An arginine on one of the target's helices sits at the heart of this binding site, with a run of greasy side chains and several polar ones nearby. The target is a MarR family transcriptional regulator from Actinomycetes, and the binder is a 124-residue nanobody. Every structure and every conclusion about binding here comes from computational prediction, with nothing measured.

Target sequence: MSATPNVNGQVIGQAHYATRAVLERQLARTGTTFHESVALNVLADSGAGVDRGHLVGRMTATLKIDDATALATVARLTGSALAEAVPGDECRIRLTDAGQELNRSIRTAVGEITARLYEGFEPEEMAVAGRLLTVLTARANAELELAGA

Starting nanobody: QVQLVESGGGLVQAGDSLRVSCAGSGFKFRLYIMGWFRQAPGKEREFVASIGTDGSTKYADSVRGRFTISRDNAESMMYLQMNSLKPEDTAVYYCAASNPWFGDTLTPGNADYWGQGTQVTVSS

The predicted pose of the binder on its target:
């Protein structure tokens, strides 16, 4: 076993990819992609529906994907009857009953996965890591905003 | 077996204070965003306050400055201190918990667990 590494790009990336793969194994049971699971979660924020532009913006900001990829993901959800346009407001999208049910099953899987993966960590250890990664993410996002000039 | 159990509701006069509590069991309490929703008769359940795993708080505009949410991870308890109560605060108050895997937003659709609710009635 090697010495304990500091936080760096490899450590962050490997933790993300490994934990994501555990979830994706569960998502594969329903043919659900990771991007779709993020979209379902955003749509669950409001039963009255979420503005299409806001949904796309949340997806691109969170996943660092382009508009085309986010729009294709939304189109797959509506094409699969997991999401639909709000009657009388075609700019708003909401989950169907099927989409709500799928989102709940995903959240159940997340609860089980996190209970196993986070077992045994000291609370203070987790708080330090959380604080550091939160600040790092904010700095990276600030870099991306500046590049938009 | 997950349980969220609210307590501390009751009948009070306008201007009074009240503290409601939520006891969590059967899940890793400290890994969850915790929060309070309320539902008045004939209305939809609405967000009141939430507290993240790092202790950060969010409040609905209607209660900001009057209500204070807190949590005690060691005891698996969450609290809502309600000051300067008004008749429009009358509702059933529900404890909710959400795993923040995809984000830190607590909504009715993203709540994984709910309590049974405790009645708060504020008479004029």
């Amino acid at each position: 076993m090697s010495a304990t590494p500091n936080v760096n790009g490899q450590v962050i990336g490997q933790a993300h990819y490994a934990t994501r793969a555990v979830l994706e194994r569960q998502l594969a049971r329903t043919g659900t992609t990771f991007h779709e699971s993020v979209a379902l979660n955003v749509l669950a924020d409001s039963g009255a529906g979420v503005d299409r532009g806001h949904l796309v913006g949340r997806m691109t900001a969170t996943l660092k994907i382009d508009d085309a990829t986010a729009l294709a993901t939304v189109a797959r959800l509506t094409g699969s009857a997991l999401a639909e346009a709000v009657p009388g407001d075609e700019c708003r999208i909401r989950l169907t009953d099927a989409g709500q049910e799928l989102n709940r099953s995903i959240r159940t899987a997340v609860g089980e996965i996190t209970a196993r993966l986070y077992e045994g960590f000291e609370p203070e250890e987790m708080a330090v890591a959380g604080r550091l990664l939160t600040v790092l993410t904010a700095r990276a996002n600030a870099e991306l905003e500046l590049a938009g000039a | 077996q997950v349980q969220l159990v609210e307590s501390g509701g009751g009948l009070v006069q306008a201007g009074d204070s009240l503290r409601v509590s939520c006891a969590g069991s059967g899940f890793k309490f400290r890994l969850y965003i915790m929060g309070w929703f309320r539902q008045a008769p004939g209305k939809e359940r609405e967000f009141v306050a939430s507290i993240g795993t790092d202790g950060s708080t969010k409040y609905a505009d209607s209660v900001r400055g009057r209500f204070t949410i807190s949590r005690d991870n060691a005891e698996s308890m969450m609290y809502l201190q309600m000051n300067s109560l008004k008749p429009e605060d009358t509702a059933v108050y529900y404890c909710a918990a959400s795993n923040p895997w995809f984000g830190d937003t607590l909504t009715p659709g993203n709540a994984d667990y709910w309590g049974q609710g405790t009645q708060v009635t504020v008479s004029s």

Residues are numbered sequentially along each chain, with no antibody numbering scheme. The arginine is the target's R107, and the nanobody's CDR3 meets it with S98, N99, N110 and D112. Each variant adds one mutation to the incumbent, the best design so far.

Predicted binding deteriorates after N110->G. The asparagine hydrogen-bonds to the target's D45 and the backbone of N41, and rests against R107. Glycine keeps only a backbone hydrogen bond to R107, so the lost side-chain contacts probably account for the drop.

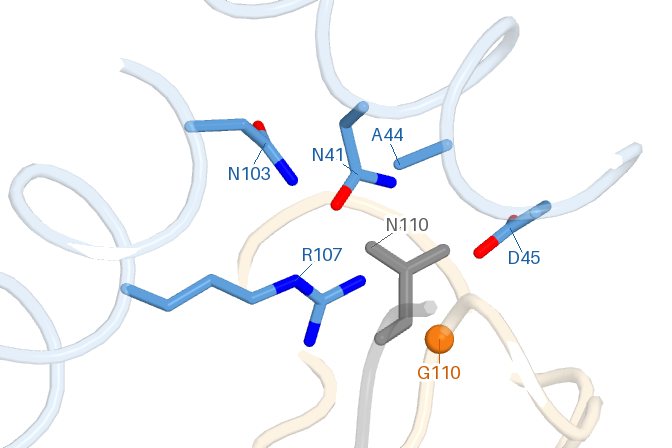
N110->G beside the target's N41, D45 and R107, with the old side chain in gray, the new one in orange and target residues in blue. In every panel, a dashed line is a polar contact in that particular model; only those that persist from model to model count as bonds in the text.

D112->Y is a long step backward in modelled binding. The aspartate forms a salt bridge with the target's R107, which a bulky, neutral tyrosine cannot replace. The model finds no convincing way to dock this variant.

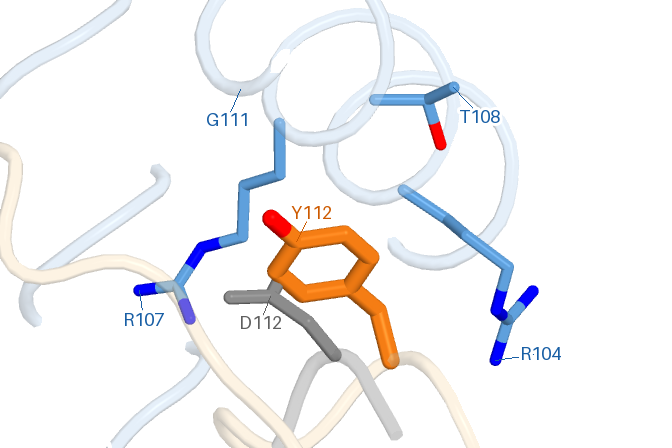
D112->Y near the target's R104, R107 and G111.

D112->E is also expected to bind far more weakly than the incumbent. Glutamate keeps the negative charge, yet no reliable complex emerges. It is one methylene longer, which suggests that pairing with the target's R107 depends on reach as well as charge.

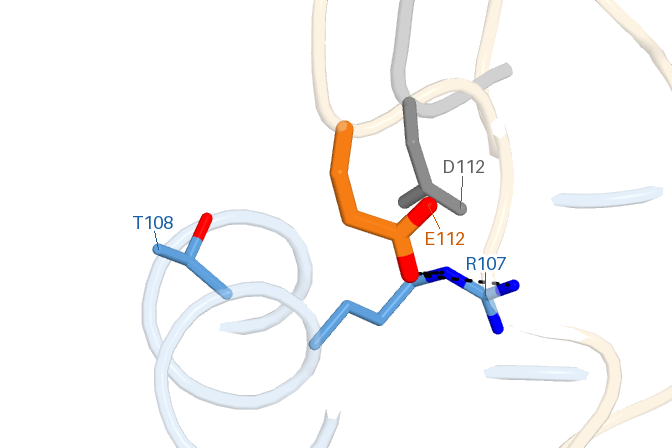
D112->E with the target's R107 and T108.

For Y32->I, in CDR1, predicted binding is much lower. The tyrosine only grazes the target's G111, but with isoleucine the docking becomes uncertain. So faint a contact does not explain the loss; the ring may help shape the nanobody's own loops.

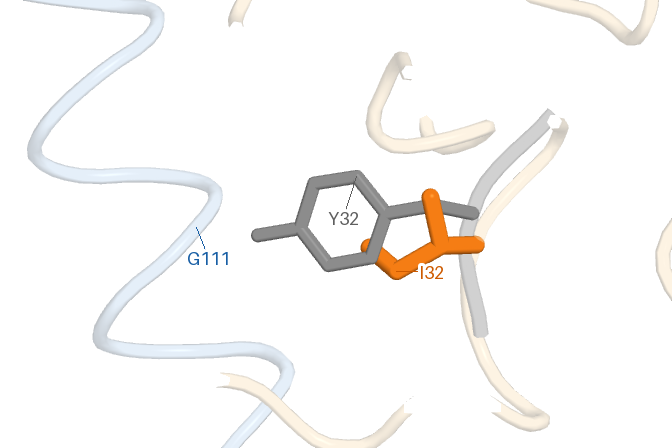
Y32->I opposite the target's G111.

The prediction places F102->N far below the incumbent. This CDR3 phenylalanine nestles among the target's L23, F34, S37, V38, N41 and I106, a largely hydrophobic pocket. Asparagine is probably too small and polar to fill it, and the variant has no dependable binding mode.

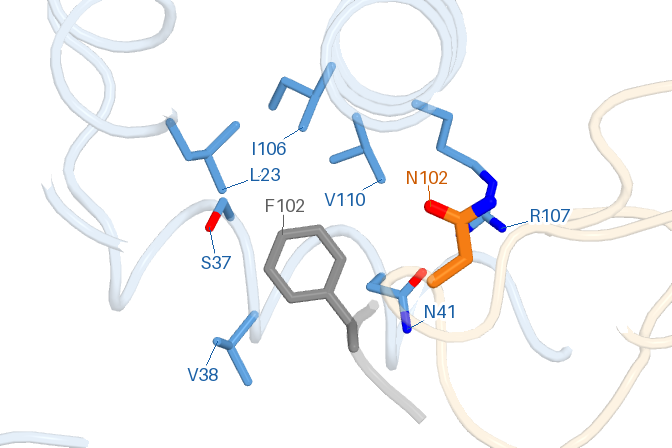
F102->N, laid onto the earlier design's pose, among the target's L23, S37, V38, N41 and I106.

The computed outcome for K28->W is positive for binding. The CDR1 lysine lies against the target's A115 and forms a salt bridge with E119. Tryptophan instead hydrogen-bonds to the backbone of A115 and lies against E119, while the nanobody's W101 loses contact with the target's T114. A broad ring with a hydrogen-bond donor seems worth more here than the charge pair. W28 joins the incumbent.

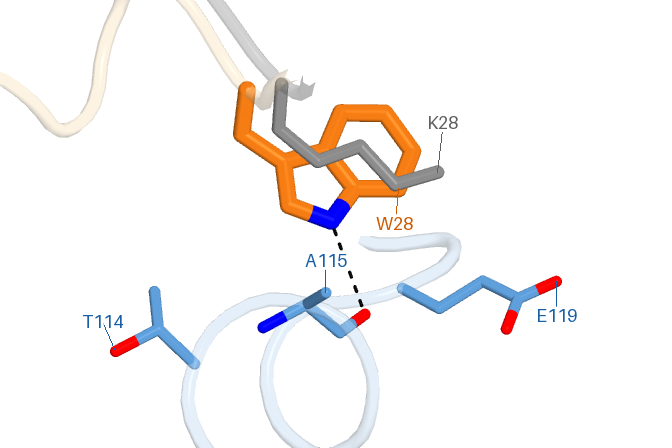
K28->W with the target's T114, A115 and E119.

Modelled binding falls sharply after N110->Y. In the incumbent, the asparagine hydrogen-bonds to the target's D45 and, through its backbone, to R107. Tyrosine yields no trustworthy complex, perhaps because the ring is too large for this polar niche.

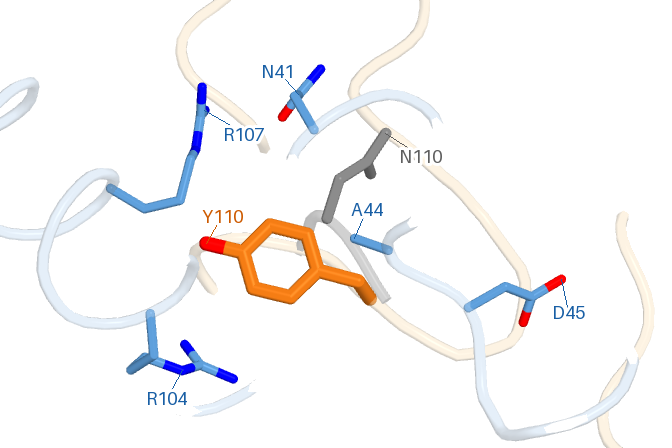
N110->Y among the target's N41, D45, R104 and R107.

N110->D is a major predicted setback too. Aspartate is about the size of asparagine, but it swaps a hydrogen-bond donor for a negative charge beside the target's acidic D45. The docking is again unreliable, and repulsion is a plausible cause.

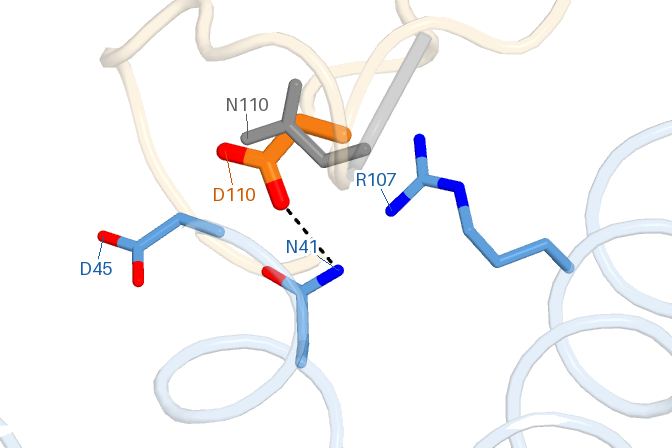
N110->D with the target's N41, D45 and R107.

The nanobody's T107->S mutation is expected to strengthen binding. Threonine and serine both rest on the target's D45, so the contact changes appear elsewhere: W28 reaches the target's Y118, T105 meets D45, and N110 gains a hydrogen bond to the target's N103. Dropping a methyl group may let CDR3 settle more comfortably. S107 is carried forward.

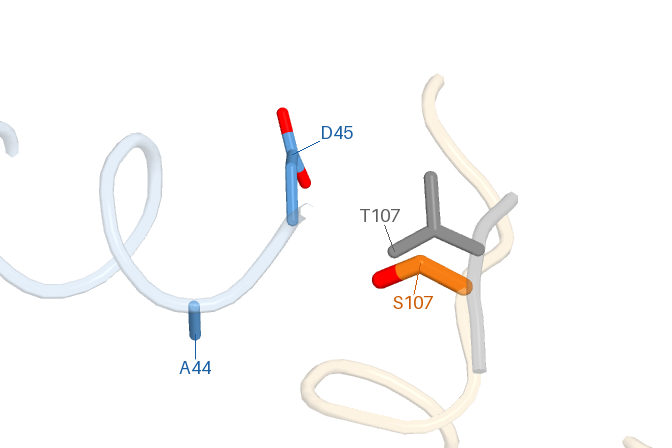
T107->S beside the target's A44 and D45.

For S107->N, computed binding is lower. Asparagine keeps serine's contact with the target's D45 and adds a hydrogen bond to it. However, the nanobody's N110 loses its bonds to the target's N103 and the backbone of N41. The larger side chain appears to buy its new bond at a neighbor's expense.

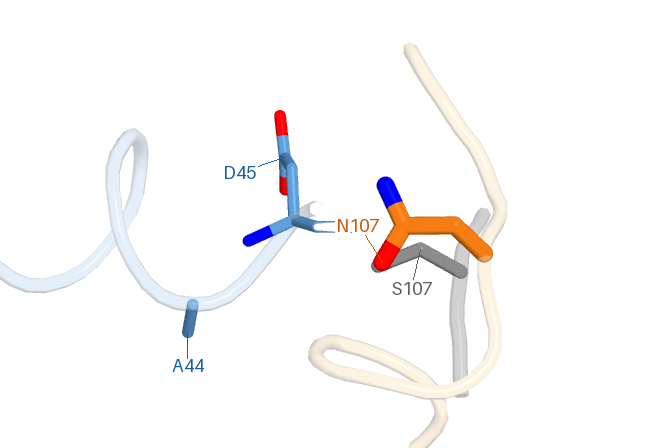
S107->N beside the target's A44 and D45.

G109->T lands well below the incumbent in predicted binding. This CDR3 glycine just brushes the target's A44, N103 and R107. Threonine hydrogen-bonds to the backbone of A44, as S107 now does, and N110 and W28 also pick up contacts, though N110 loses its bond to N103. The contacts alone do not explain so large a drop; the loop may need glycine's flexibility.

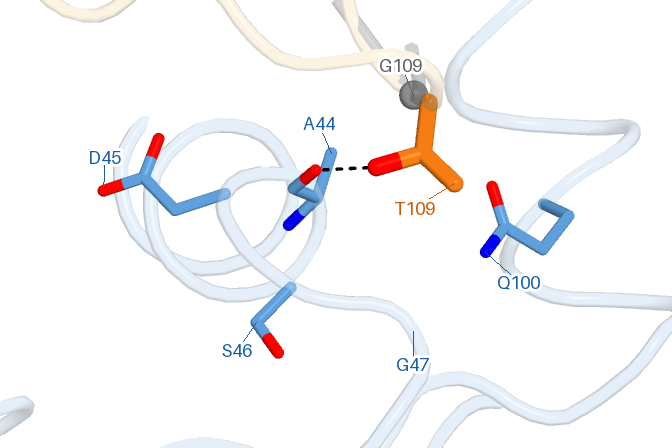
G109->T near the target's A44, D45, S46 and G47.

The computed outcome for N99->G is strongly negative. The asparagine hydrogen-bonds to the target's T114, touches V110 and makes a backbone bond to R107. With glycine, no credible pose is found. Removing the side chain probably both costs an attachment to that helix and loosens CDR3.

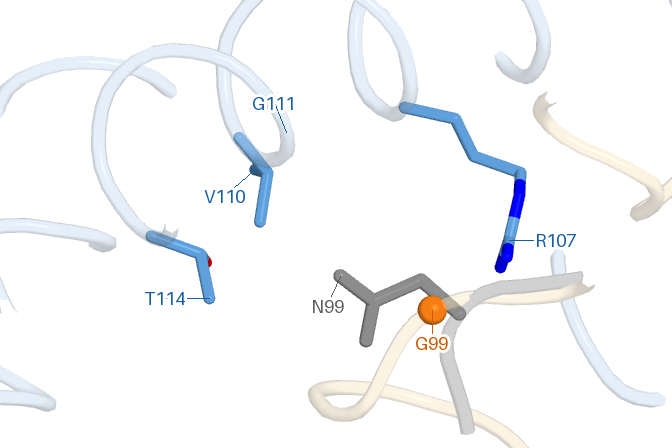
N99->G with the target's R107, V110 and T114.

Predicted binding weakens after F102->H. Histidine stays in the pocket, touching the target's F34, S37, V38 and N41 and hydrogen-bonding to S37, but it loses phenylalanine's contacts with L23, I106 and V110. New hydrogen bonds from CDR3 to the target's R104 and N41 do not make up the difference. The penalty is milder than with asparagine, suggesting that a ring helps and a hydrophobic ring helps more.

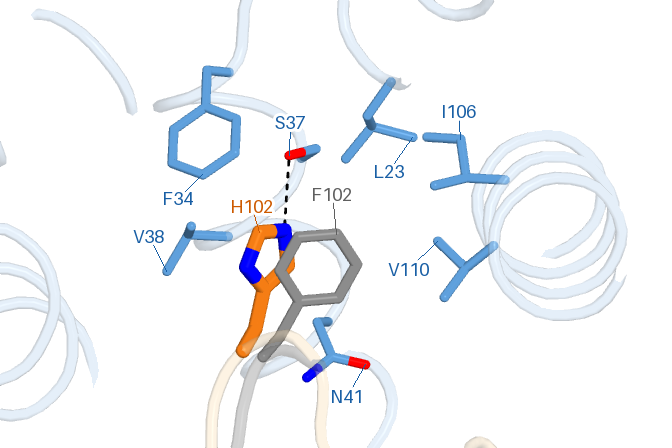
F102->H among the target's L23, F34, S37, V38, I106 and V110.

S107->R is a large step backward in modelled binding. Arginine adds a salt bridge to serine's contact with the target's D45, but it also brings its positive charge close to the target's R58. Meanwhile W28, N99 and F102 lose contact with the target's Y118, V110 and I106, respectively. Bulk and repulsion together may shift the whole nanobody.

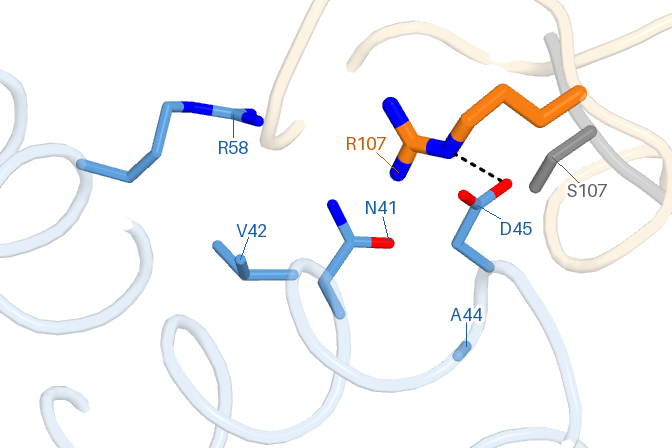
S107->R near the target's N41, D45 and R58.

R30->Y, in CDR1, is expected to bind more strongly than the incumbent. Both side chains lie on the target's P123 and M126, a nonpolar surface that plausibly suits an aromatic ring better than a charge. W28 gains contact and a backbone hydrogen bond with the target's T114, and A111 bonds to the target's R104, while L31 and T105 lose their contacts with M126 and D45. Y30 is kept.

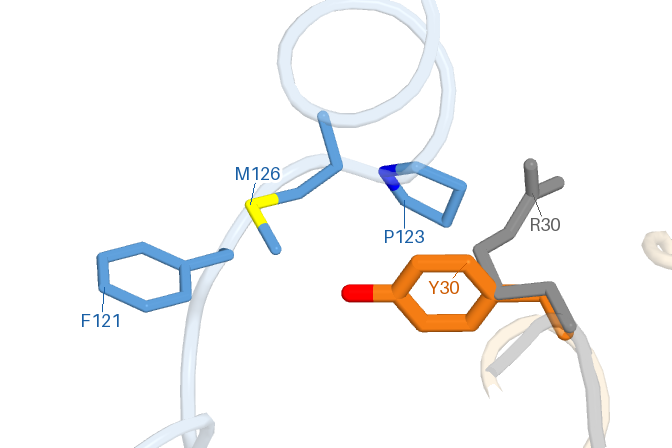
R30->Y with the target's F121, P123 and M126.

For Y32->Q, predicted binding is far lower. Tyrosine's glancing touch on the target's G111 gives way to no consistent contact. W28 loses its hold on the target's T114 and A115, while W101, F102 and G103 find new partners in the target's N41, T62 and R58. This rearrangement, together with the isoleucine result, suggests that Y32 helps position the binding loops.

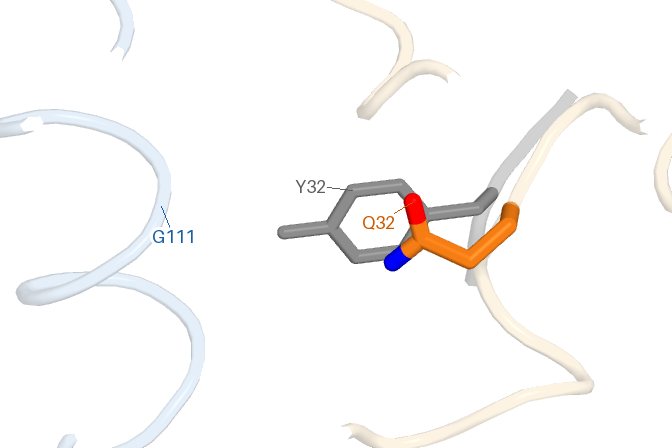
Y32->Q opposite the target's G111.

The best design overall is K28->W + R30->Y + T107->S. Its predicted binding is far better than that of the starting nanobody, and its interface is modelled with confidence.

Final nanobody: QVQLVESGGGLVQAGDSLRVSCAGSGFWFYLYIMGWFRQAPGKEREFVASIGTDGSTKYADSVRGRFTISRDNAESMMYLQMNSLKPEDTAVYYCAASNPWFGDTLSPGNADYWGQGTQVTVSS

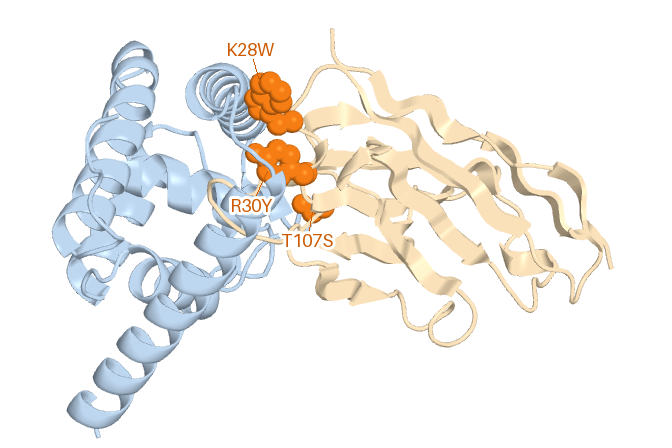
The whole final complex, with the target in pale blue, the nanobody in pale orange and the side chains that differ from the start as orange spheres.

For this target, the predictions favor a hydrophobic anchor supported by closely fitted polar contacts. Nanobody position 102 does best with phenylalanine in the pocket lined by the target's L23, V38, I106 and V110. Its neighbor W101, never varied, covers the target's T19, L23, V110 and I113. In CDR1, aromatics are favored over the original positive charges: tryptophan at 28 along the target's T114, A115, Y118 and E119, and tyrosine at 30 on P123 and M126.

The polar positions favor short side chains. The nanobody's D112 pairs with the target's R104 and R107, N99 bonds to T114, and N110 ties together the target's N41, D45, N103 and R107. A small serine suits nanobody position 107, next to the target's D45. G109 and Y32 are best left alone, however little of the target they touch.

The predictions argue against polar replacements at nanobody position 102, a longer acid or a ring at 112, charge or bulk at 107 and 110, and stripping either interface asparagine to glycine. An added hydrogen bond or salt bridge is no guarantee of better predicted binding, especially when it disturbs the contacts around it.